Nanobody design against Arabidopsis SSL2

The surface covered by this nanobody is a patch of loops and neighbouring strands on STRICTOSIDINE SYNTHASE-LIKE 2 (SSL2) from Arabidopsis thaliana, with a mix of aromatic, polar and charged side chains. All structures and binding outcomes here are computed, and none is measured.

Target sequence: EGPKHGGESMLTVQIPDFRLIPTTGALGPESFVFDFFGDGPYTGLSDGRIVKWLANESRWIDFAVTTSAREGCEGPHEHQRTEHVCGRPLGLAFDKSTGDLYIADAYMGLLKVGPTGGVATQVLPRELNEALRFTNSLDINPRTGVVYFTDSSSVYQRRNYIGAMMSGDKTGRLMKYDNTKQVTTLLSNLAFVNGVALSQNGDYLLVVETAMCRILRYWLNETSVKSQSHDNYEIFAEGLPGFPDNIKRSPRGGFWVGLNTKHSKLTKFAMSNAWLGRAALGLPVDWMKVHSVWARYNGNGMAVRLSEDSGVILEVFEGKNENKWISISEVEEKDGTLWVGSVNTPFAGMYKI

Starting nanobody sequence: QVQLVETGGGLVQPGGSLRLSCTASGFTFDDYAMNWVRQAPGKGLEWLSGISGSGSDTSYADSVKGRFTISRDNAKNTLYLQMNSLQPDDTAVYFCAKDSYYDFWSGYLDYWGQGTQVTVSS

Predicted complex (target, then binder):
Amino acid sequence: EGPKHGGESMLTVQIPDFRLIPTTGALGPESFVFDFFGDGPYTGLSDGRIVKWLANESRWIDFAVTTSAREGCEGPHEHQRTEHVCGRPLGLAFDKSTGDLYIADAYMGLLKVGPTGGVATQVLPRELNEALRFTNSLDINPRTGVVYFTDSSSVYQRRNYIGAMMSGDKTGRLMKYDNTKQVTTLLSNLAFVNGVALSQNGDYLLVVETAMCRILRYWLNETSVKSQSHDNYEIFAEGLPGFPDNIKRSPRGGFWVGLNTKHSKLTKFAMSNAWLGRAALGLPVDWMKVHSVWARYNGNGMAVRLSEDSGVILEVFEGKNENKWISISEVEEKDGTLWVGSVNTPFAGMYKI
Amino acid sequence: QVQLVETGGGLVQPGGSLRLSCTASGFTFDDYAMNWVRQAPGKGLEWLSGISGSGSDTSYADSVKGRFTISRDNAKNTLYLQMNSLQPDDTAVYFCAKDSYYDFWSGYLDYWGQGTQVTVSS
Repeated sequence: EGPKHGGESMLTVQIPDFRLIPTTGALGPESFVFDFFGDGPYTGLSDGRIVKWLANESRWIDFAVTTSAREGCEGPHEHQRTEHVCGRPLGLAFDKSTGDLYIADAYMGLLKVGPTGGVATQVLPRELNEALRFTNSLDINPRTGVVYFTDSSSVYQRRNYIGAMMSGDKTGRLMKYDNTKQVTTLLSNLAFVNGVALSQNGDYLLVVETAMCRILRYWLNETSVKSQSHDNYEIFAEGLPGFPDNIKRSPRGGFWVGLNTKHSKLTKFAMSNAWLGRAALGLPVDWMKVHSVWARYNGNGMAVRLSEDSGVILEVFEGKNENKWISISEVEEKDGTLWVGSVNTPFAGMYKI
Repeated sequence: QVQLVETGGGLVQPGGSLRLSCTASGFTFDDYAMNWVRQAPGKGLEWLSGISGSGSDTSYADSVKGRFTISRDNAKNTLYLQMNSLQPDDTAVYFCAKDSYYDFWSGYLDYWGQGTQVTVSS
């Protein structure tokens, strides 16, 4: 076998043409969606706002909020301490047939807002929506309008996400919502389930398990013989080099996956031994604060583009020096541009490839 | 240069029908999905329908499903919208728009026609 030449072999992306686009008054533009007219991106922020980028004016405008109670939400303060009151929109997707924006808000559940914006309203009946403790991501089949979404944990809210990572929690769920107005659980017992992406043809979902550093493929149609009598999924990718967050289909084929931070040998050992995480949670230590301090000094986010056929890494996005990201939640690729997001930066990245 | 030219608009009574046409040039027509979009007076843009490059796959906004039919003739580089059961709130400028991809599911609208006025009134 000669030199590696598999076409879509792993590559390190070097992108000299970029802009860091500040988000006014808030942090964490962690996911992006464009509307079907090509406008945007839209992104959710740490204060519960959803903002829309006006490219011709080079500015963000307020588009929506995920709660009507806005006192104390905007402006300078520690937004992570108010997310549970103000909302934290994490996932966004448009329904093509109505123009509505659907929102996975970590605290407020599955919401939607019309194409002119405003205050988002609950999609699910109240009791079903209240059962969602950590609504993280969604995608919508543009043909059918079916909404696929994830609840990362039924035990730990986002403000306690270290517990979801360290405790061995497996209460995450992949669900769907369709025109019958009912929620159907597609997969349960997931470990910090995170991003979800529909395949090009709508025949499968890719689903991120952050705490397992892997991605599952869930088959949606009966032509898949893999679903004969058991769970309708398989491992798509495993052994990822960091903790995966959102997953987005690339127009060049495959899927971009944001990796919030790289693994170390210590984190890999701890992941294999959940009792260590549970023991650590028993100590009189504020692990959220410890992680917050650690991430500020040691964060090294990256993103990878995976082959849709094999799940192998085709490209790596990793900034260096002035280009370095503490954490990356998502890469949204549009028209030769990578929009890069993070849960904790005061800016979005726009990288032309 | 990509060009999209809409024709077939006009005045029609409620309950009537119209057929819009859009002639395309400057690109390989059957490589790209095509879409119809409208804008009513004082309102924002509303996506109505999309059709894949081959014409094999179509979709419609809820507001027009069952009343409007999208089609294309790739030999003539022409996109069509058959509009039936027209009501006064269908009054708008109707635009033909080229998708950036073969399918309309994940693309966006990169080139637009000038639009054709449709007025539904008695």

Residues are numbered sequentially along each chain, not by an antibody scheme. Each step mutates the template, the best design so far, and is compared with it. The first template is the starting nanobody, which has no reliable placement on SSL2.

Step 1 makes G53Y/G55S/S56G in CDR2, and predicted binding is unchanged and still poor. Adding an aromatic ring and moving a glycine leaves the nanobody without a defined pose, so there are no contacts to interpret. The mutations are dropped.

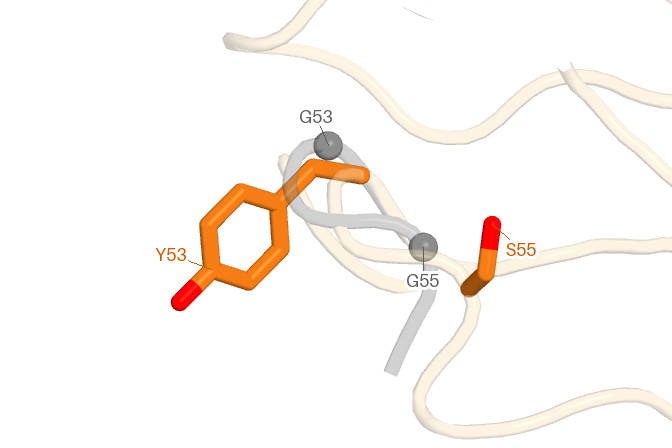
Close-up of G53Y/G55S, with old side chains gray and new ones orange; target residues, blue elsewhere, are too distant to be drawn. Here and below, any dashes link polar atoms that lie close in one sampled model; a bond that most other predictions lack is treated as absent in the text.

Step 2 tries W105Y in CDR3, which ranks just as low as the template. Neither aromatic side chain gives a dependable binding mode here, and the starting sequence stays.

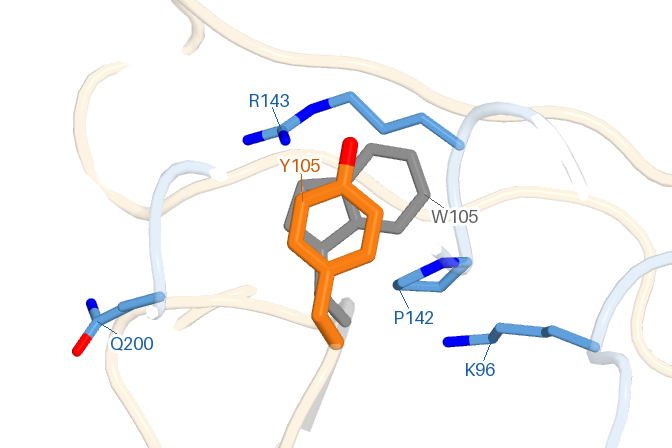
W105Y, with target Lys96, Pro142, Arg143 and Gln200.

Step 3 introduces S106W/L109M in CDR3, and predicted binding is greatly improved. The nanobody now takes a defined position. Its Trp106 lies against target Pro142, Leu198, Gln200 and Arg249 and hydrogen-bonds to the Gln200 backbone. Its Met109 rests on target Phe36 and Phe37, with a main-chain hydrogen bond to the Phe36 backbone. The broad indole plausibly fills space that serine cannot, while flexible methionine suits aromatic faces, but their separate contributions are unknown. This design becomes the template.

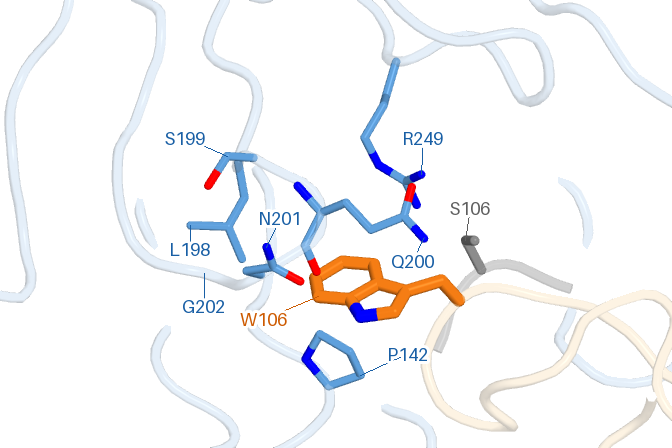
S106W among target residues including Pro142, Leu198, Gln200 and Arg249.

Step 4, M109Q, ranks far lower. Methionine sits against target Phe36 and Phe37, whereas the glutamine variant cannot be placed reliably. The side chains are similar in length, which suggests that a polar amide is a poor partner for these rings. Met109 is kept.

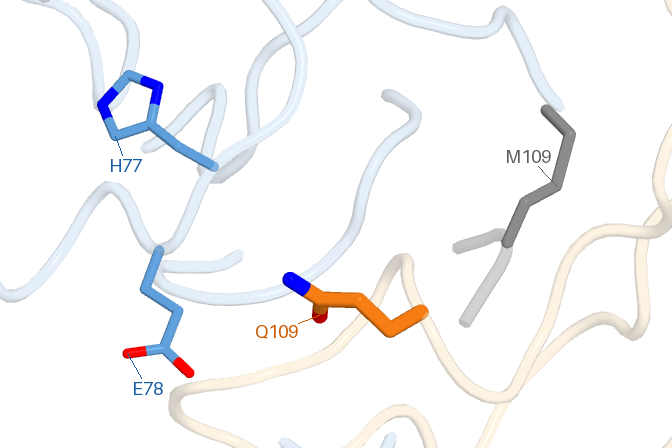
M109Q, with the old binder laid onto the new pose and target His77 and Glu78 drawn.

Step 5 combines S59T/A61P/F104S and leaves predicted binding essentially unchanged. CDR2 position 59 makes no lasting contact in either form, framework Pro61 sits more closely on target Ser97 than alanine does, and CDR3 position 104 keeps its backbone hydrogen bond to target Lys96. Binder Trp106 trades target Leu198 and Arg249 for Gly202, and binder Tyr108 loses its packing against target Asp335. The phenyl ring at 104 appears dispensable, but the template stands.

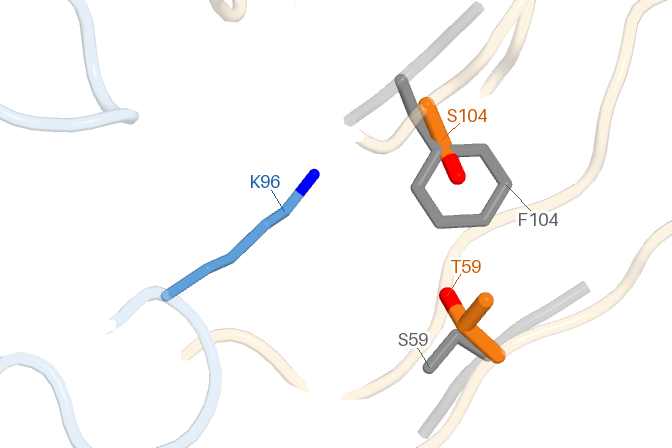
F104S and S59T, with target Lys96.

Step 6 pairs G50E/W105Y, which is expected to reduce affinity sharply. In the template, CDR2 Gly50 has no persistent contact and Trp105 leans on target Pro142 and Arg143. The variant has no trustworthy pose, and this step alone cannot assign the loss to either mutation. Both are discarded.

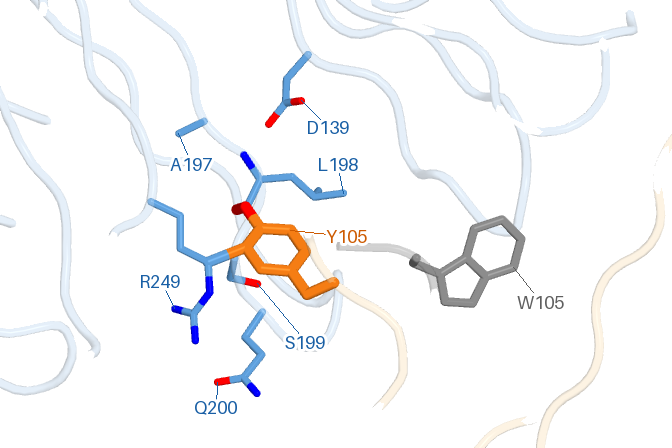
W105Y, with the old binder laid onto the new pose near target Asp139, Leu198, Gln200 and Arg249.

Step 7 makes D99E/F104T in CDR3, and the design ranks higher. Binder Asp99 only grazes target Lys96, but Glu99 forms a salt bridge with it, probably because the extra methylene extends the carboxylate's reach. Binder position 104 gives up its backbone hydrogen bond to that lysine and, as threonine, lies against target Gln200. Binder Asn35 also gains a hydrogen bond to the lysine, and binder Tyr101 meets target Pro251. The two mutations share the credit and enter the template.

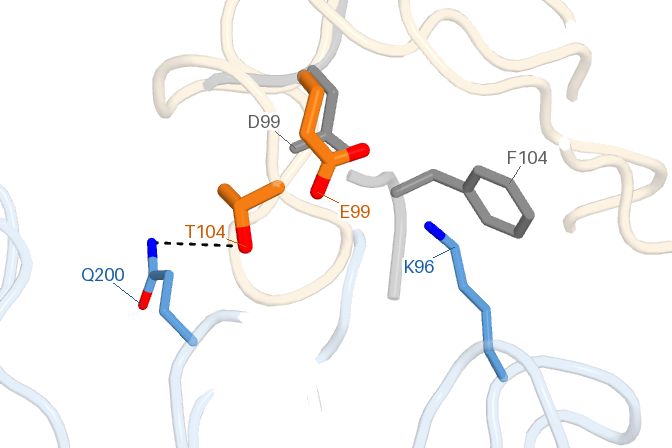
D99E/F104T, with the old binder laid onto the new pose beside target Lys96 and Gln200.

With A61P/W105Y in step 8, predicted binding is reduced. Binder Pro61 closes on target Ser97. Where binder Trp105 touches target Pro142, tyrosine also reaches Asn201 and Arg143, hydrogen-bonding to the latter. However, binder Trp106 loses its hydrogen bond to the target Gln200 backbone while gaining packing nearby, and binder Tyr108 loses both its hydrogen bond and its packing with target Asp335. These losses may outweigh the gains, and the pair is not kept.

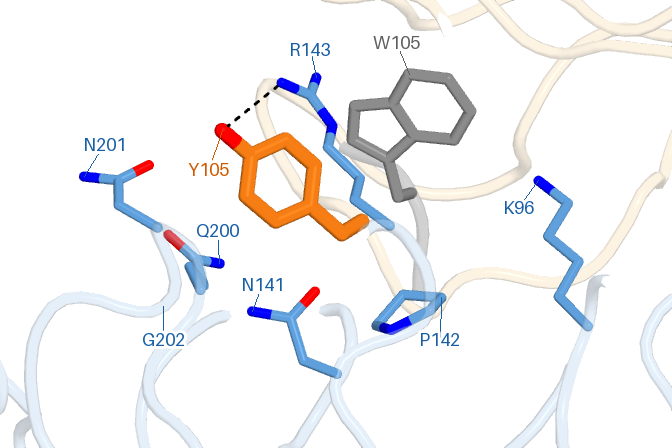
W105Y among target residues including Pro142, Arg143 and Asn201.

Step 9 tests G50E alone, and it ranks far lower. The binder's glycine has no stable target contact to lose, yet the defined pose disappears. A larger, charged side chain may be hard to accommodate in this template, though the contacts do not show why. Gly50 stays.

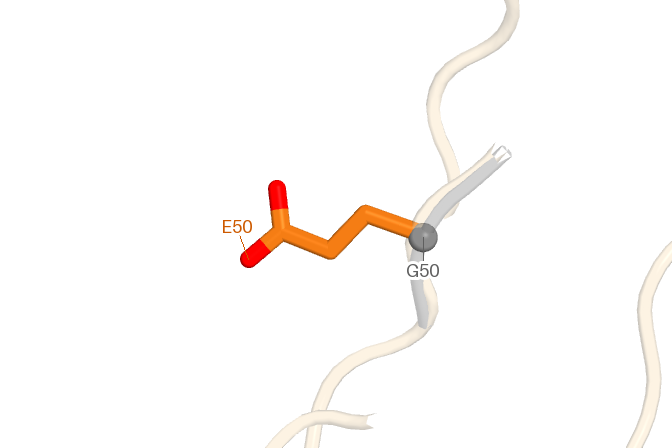
G50E, with the old binder laid onto the new pose and no target residue near enough to draw.

Step 10 makes L48V/G50E/S59T, and predicted binding is greatly reduced. In the template, framework Leu48 and CDR2 Gly50 make no steady contact, and Ser59 only brushes target Pro142 and Arg143. The variant has no reliable placement and is dropped. G50E could account for this by itself, and the other two mutations do not rescue it.

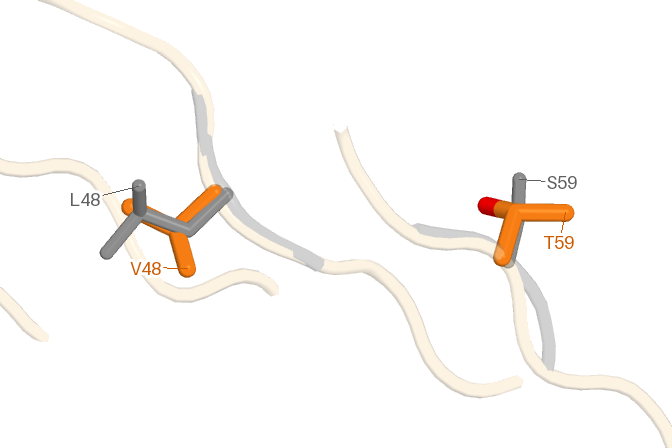
S59T and L48V, with the old binder laid onto the new pose and no target residue in drawing range.

Step 11 applies W105Y alone, with no appreciable change in predicted binding. The tyrosine keeps tryptophan's contact with target Pro142 and adds Arg143, while binder Thr104 stops packing against target Gln200. The decline in step 8 therefore seems to involve A61P or the pairing. The template retains Trp105.

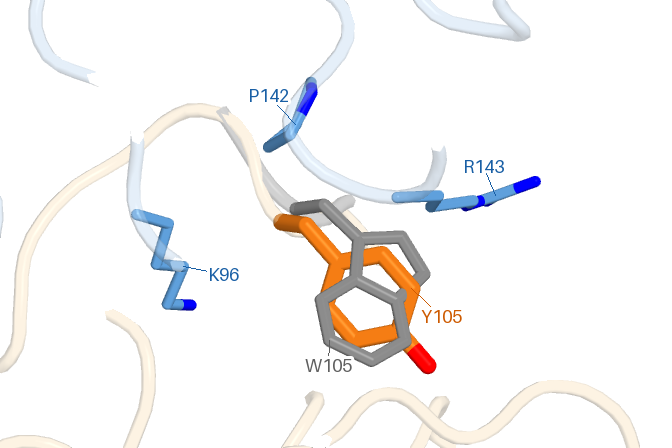
W105Y beside target Lys96, Pro142 and Arg143.

Step 12, Y108D in CDR3, is expected to reduce affinity severely. Binder Tyr108 nestles among target Phe36, Phe37, Gly38, Lys334 and Asp335 and hydrogen-bonds to Asp335. With aspartate, no dependable pose remains. Losing the ring probably removes this packing, and the new negative charge may be repelled by target Asp35 and Asp335. Tyr108 is kept.

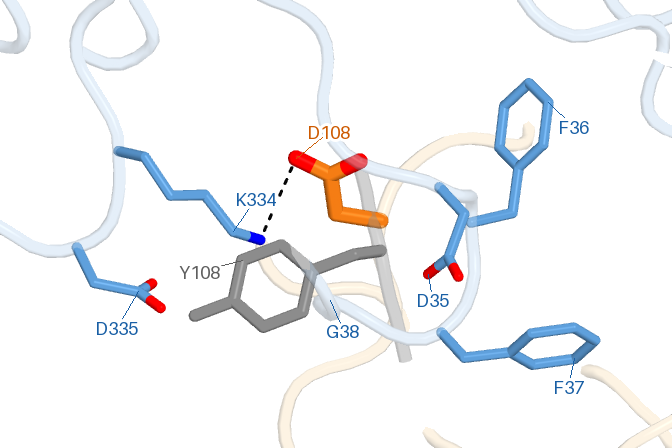
Y108D, with target Asp35, Phe36, Phe37, Gly38, Lys334 and Asp335.

Step 13 combines G50E/A61P/Q87R/D89E/Y102S, and predicted binding is improved. Unlike glycine, binder Glu50 reaches target Lys96 and forms a salt bridge, while binder Pro61 firms up a marginal contact with target Ser97. Framework positions 87 and 89 and CDR3 position 102 have no lasting contact before or after. Binder Trp105 spreads onto target Asn141, Asn201 and Gly202, and binder Thr104 loses its packing against target Gln200.

Since G50E alone ranks far lower on the same template, its effect evidently depends on its companions. One or more may help the glutamate fit beside the lysine, but the contacts do not reveal which. All five mutations pass into the template.

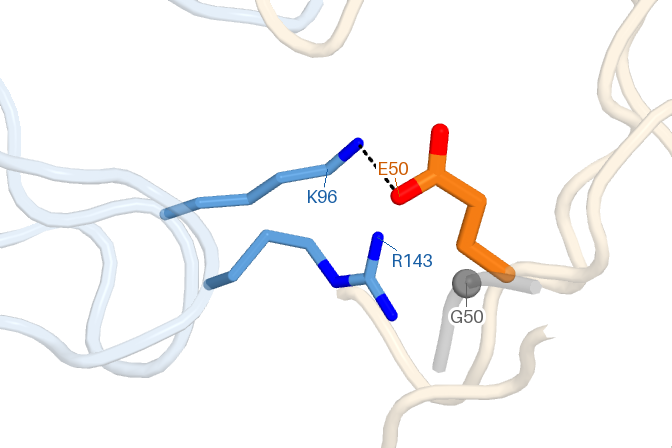
G50E, with target Lys96 and Arg143.

Step 14, S59T, ranks about level with the template. Threonine rests against target Arg143, which serine only skims, and binder Asp57 gains a salt bridge to that arginine. Binder Asp103 meets target Gln200, but binder Thr104 loses its hydrogen bond there and binder Trp106 leaves target Ile140. Gains and losses may cancel, and Ser59 stays.

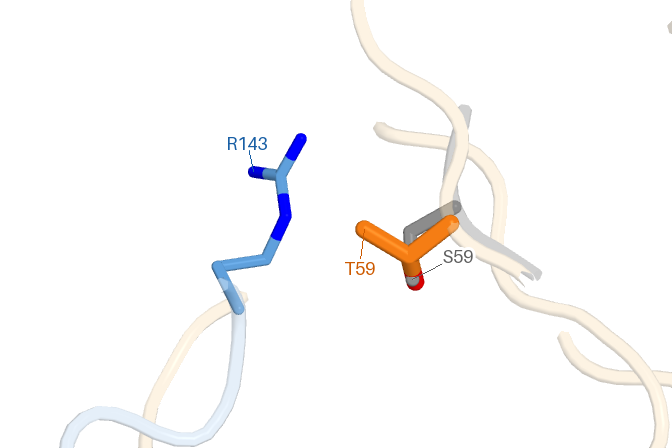
S59T next to target Arg143.

Step 15 makes W105Y, and predicted binding is about the same. Tryptophan spans target Asn141, Pro142, Arg143, Asn201 and Gly202, whereas tyrosine contacts only Arg143, adding a hydrogen bond. Binder Glu99 loses its salt bridge, and binder Trp106 loses target Ile140 and a hydrogen bond to the Ser199 backbone. New packing of binder Thr104 on target Gln200 and of Trp106 on target Asn141 may compensate, though the contacts do not fully explain the tie. The mutation is not adopted.

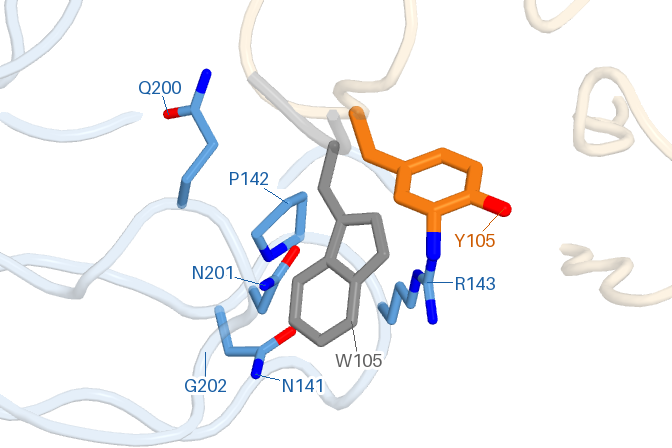
W105Y, with target Asn141, Pro142, Arg143, Gln200, Asn201 and Gly202.

The best design overall comes from step 13 and carries G50E/A61P/Q87R/D89E/D99E/Y102S/F104T/S106W/L109M. It ranks far higher than the start, and its interface is predicted with moderate confidence.

Final sequence: QVQLVETGGGLVQPGGSLRLSCTASGFTFDDYAMNWVRQAPGKGLEWLSEISGSGSDTSYPDSVKGRFTISRDNAKNTLYLQMNSLRPEDTAVYFCAKESYSDTWWGYMDYWGQGTQVTVSS

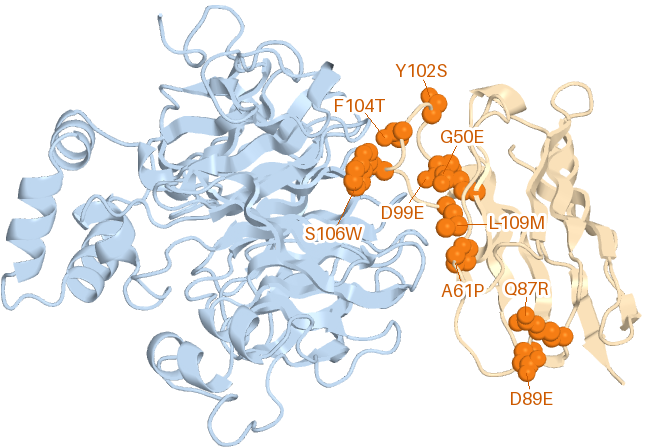
The whole final complex, with the target pale blue, the binder pale orange and side chains that differ from the start as orange spheres.

The predictions favor a binder anchored by large CDR3 side chains. Trp106 lies between target Pro142, Leu198 and Arg249 and hydrogen-bonds to the target backbone at Ser199 and Gln200. Aromatic Tyr108 and nonpolar Met109 cover target Phe36 and Phe37, with framework Val37, Leu45 and Trp112 also closing around Phe37. At binder position 105, beside target Pro142 and Arg143, tryptophan and tyrosine rank alike when nothing else changes.

They also favor acidic and polar partners for target Lys96, supplied by binder Glu99, Asn35 and Glu50, although Glu50 is favored only within the step 13 combination. The changes to avoid are aspartate at binder position 108, a polar amide at 109, G50E on its own, and A61P/W105Y added as a pair to the step 7 design.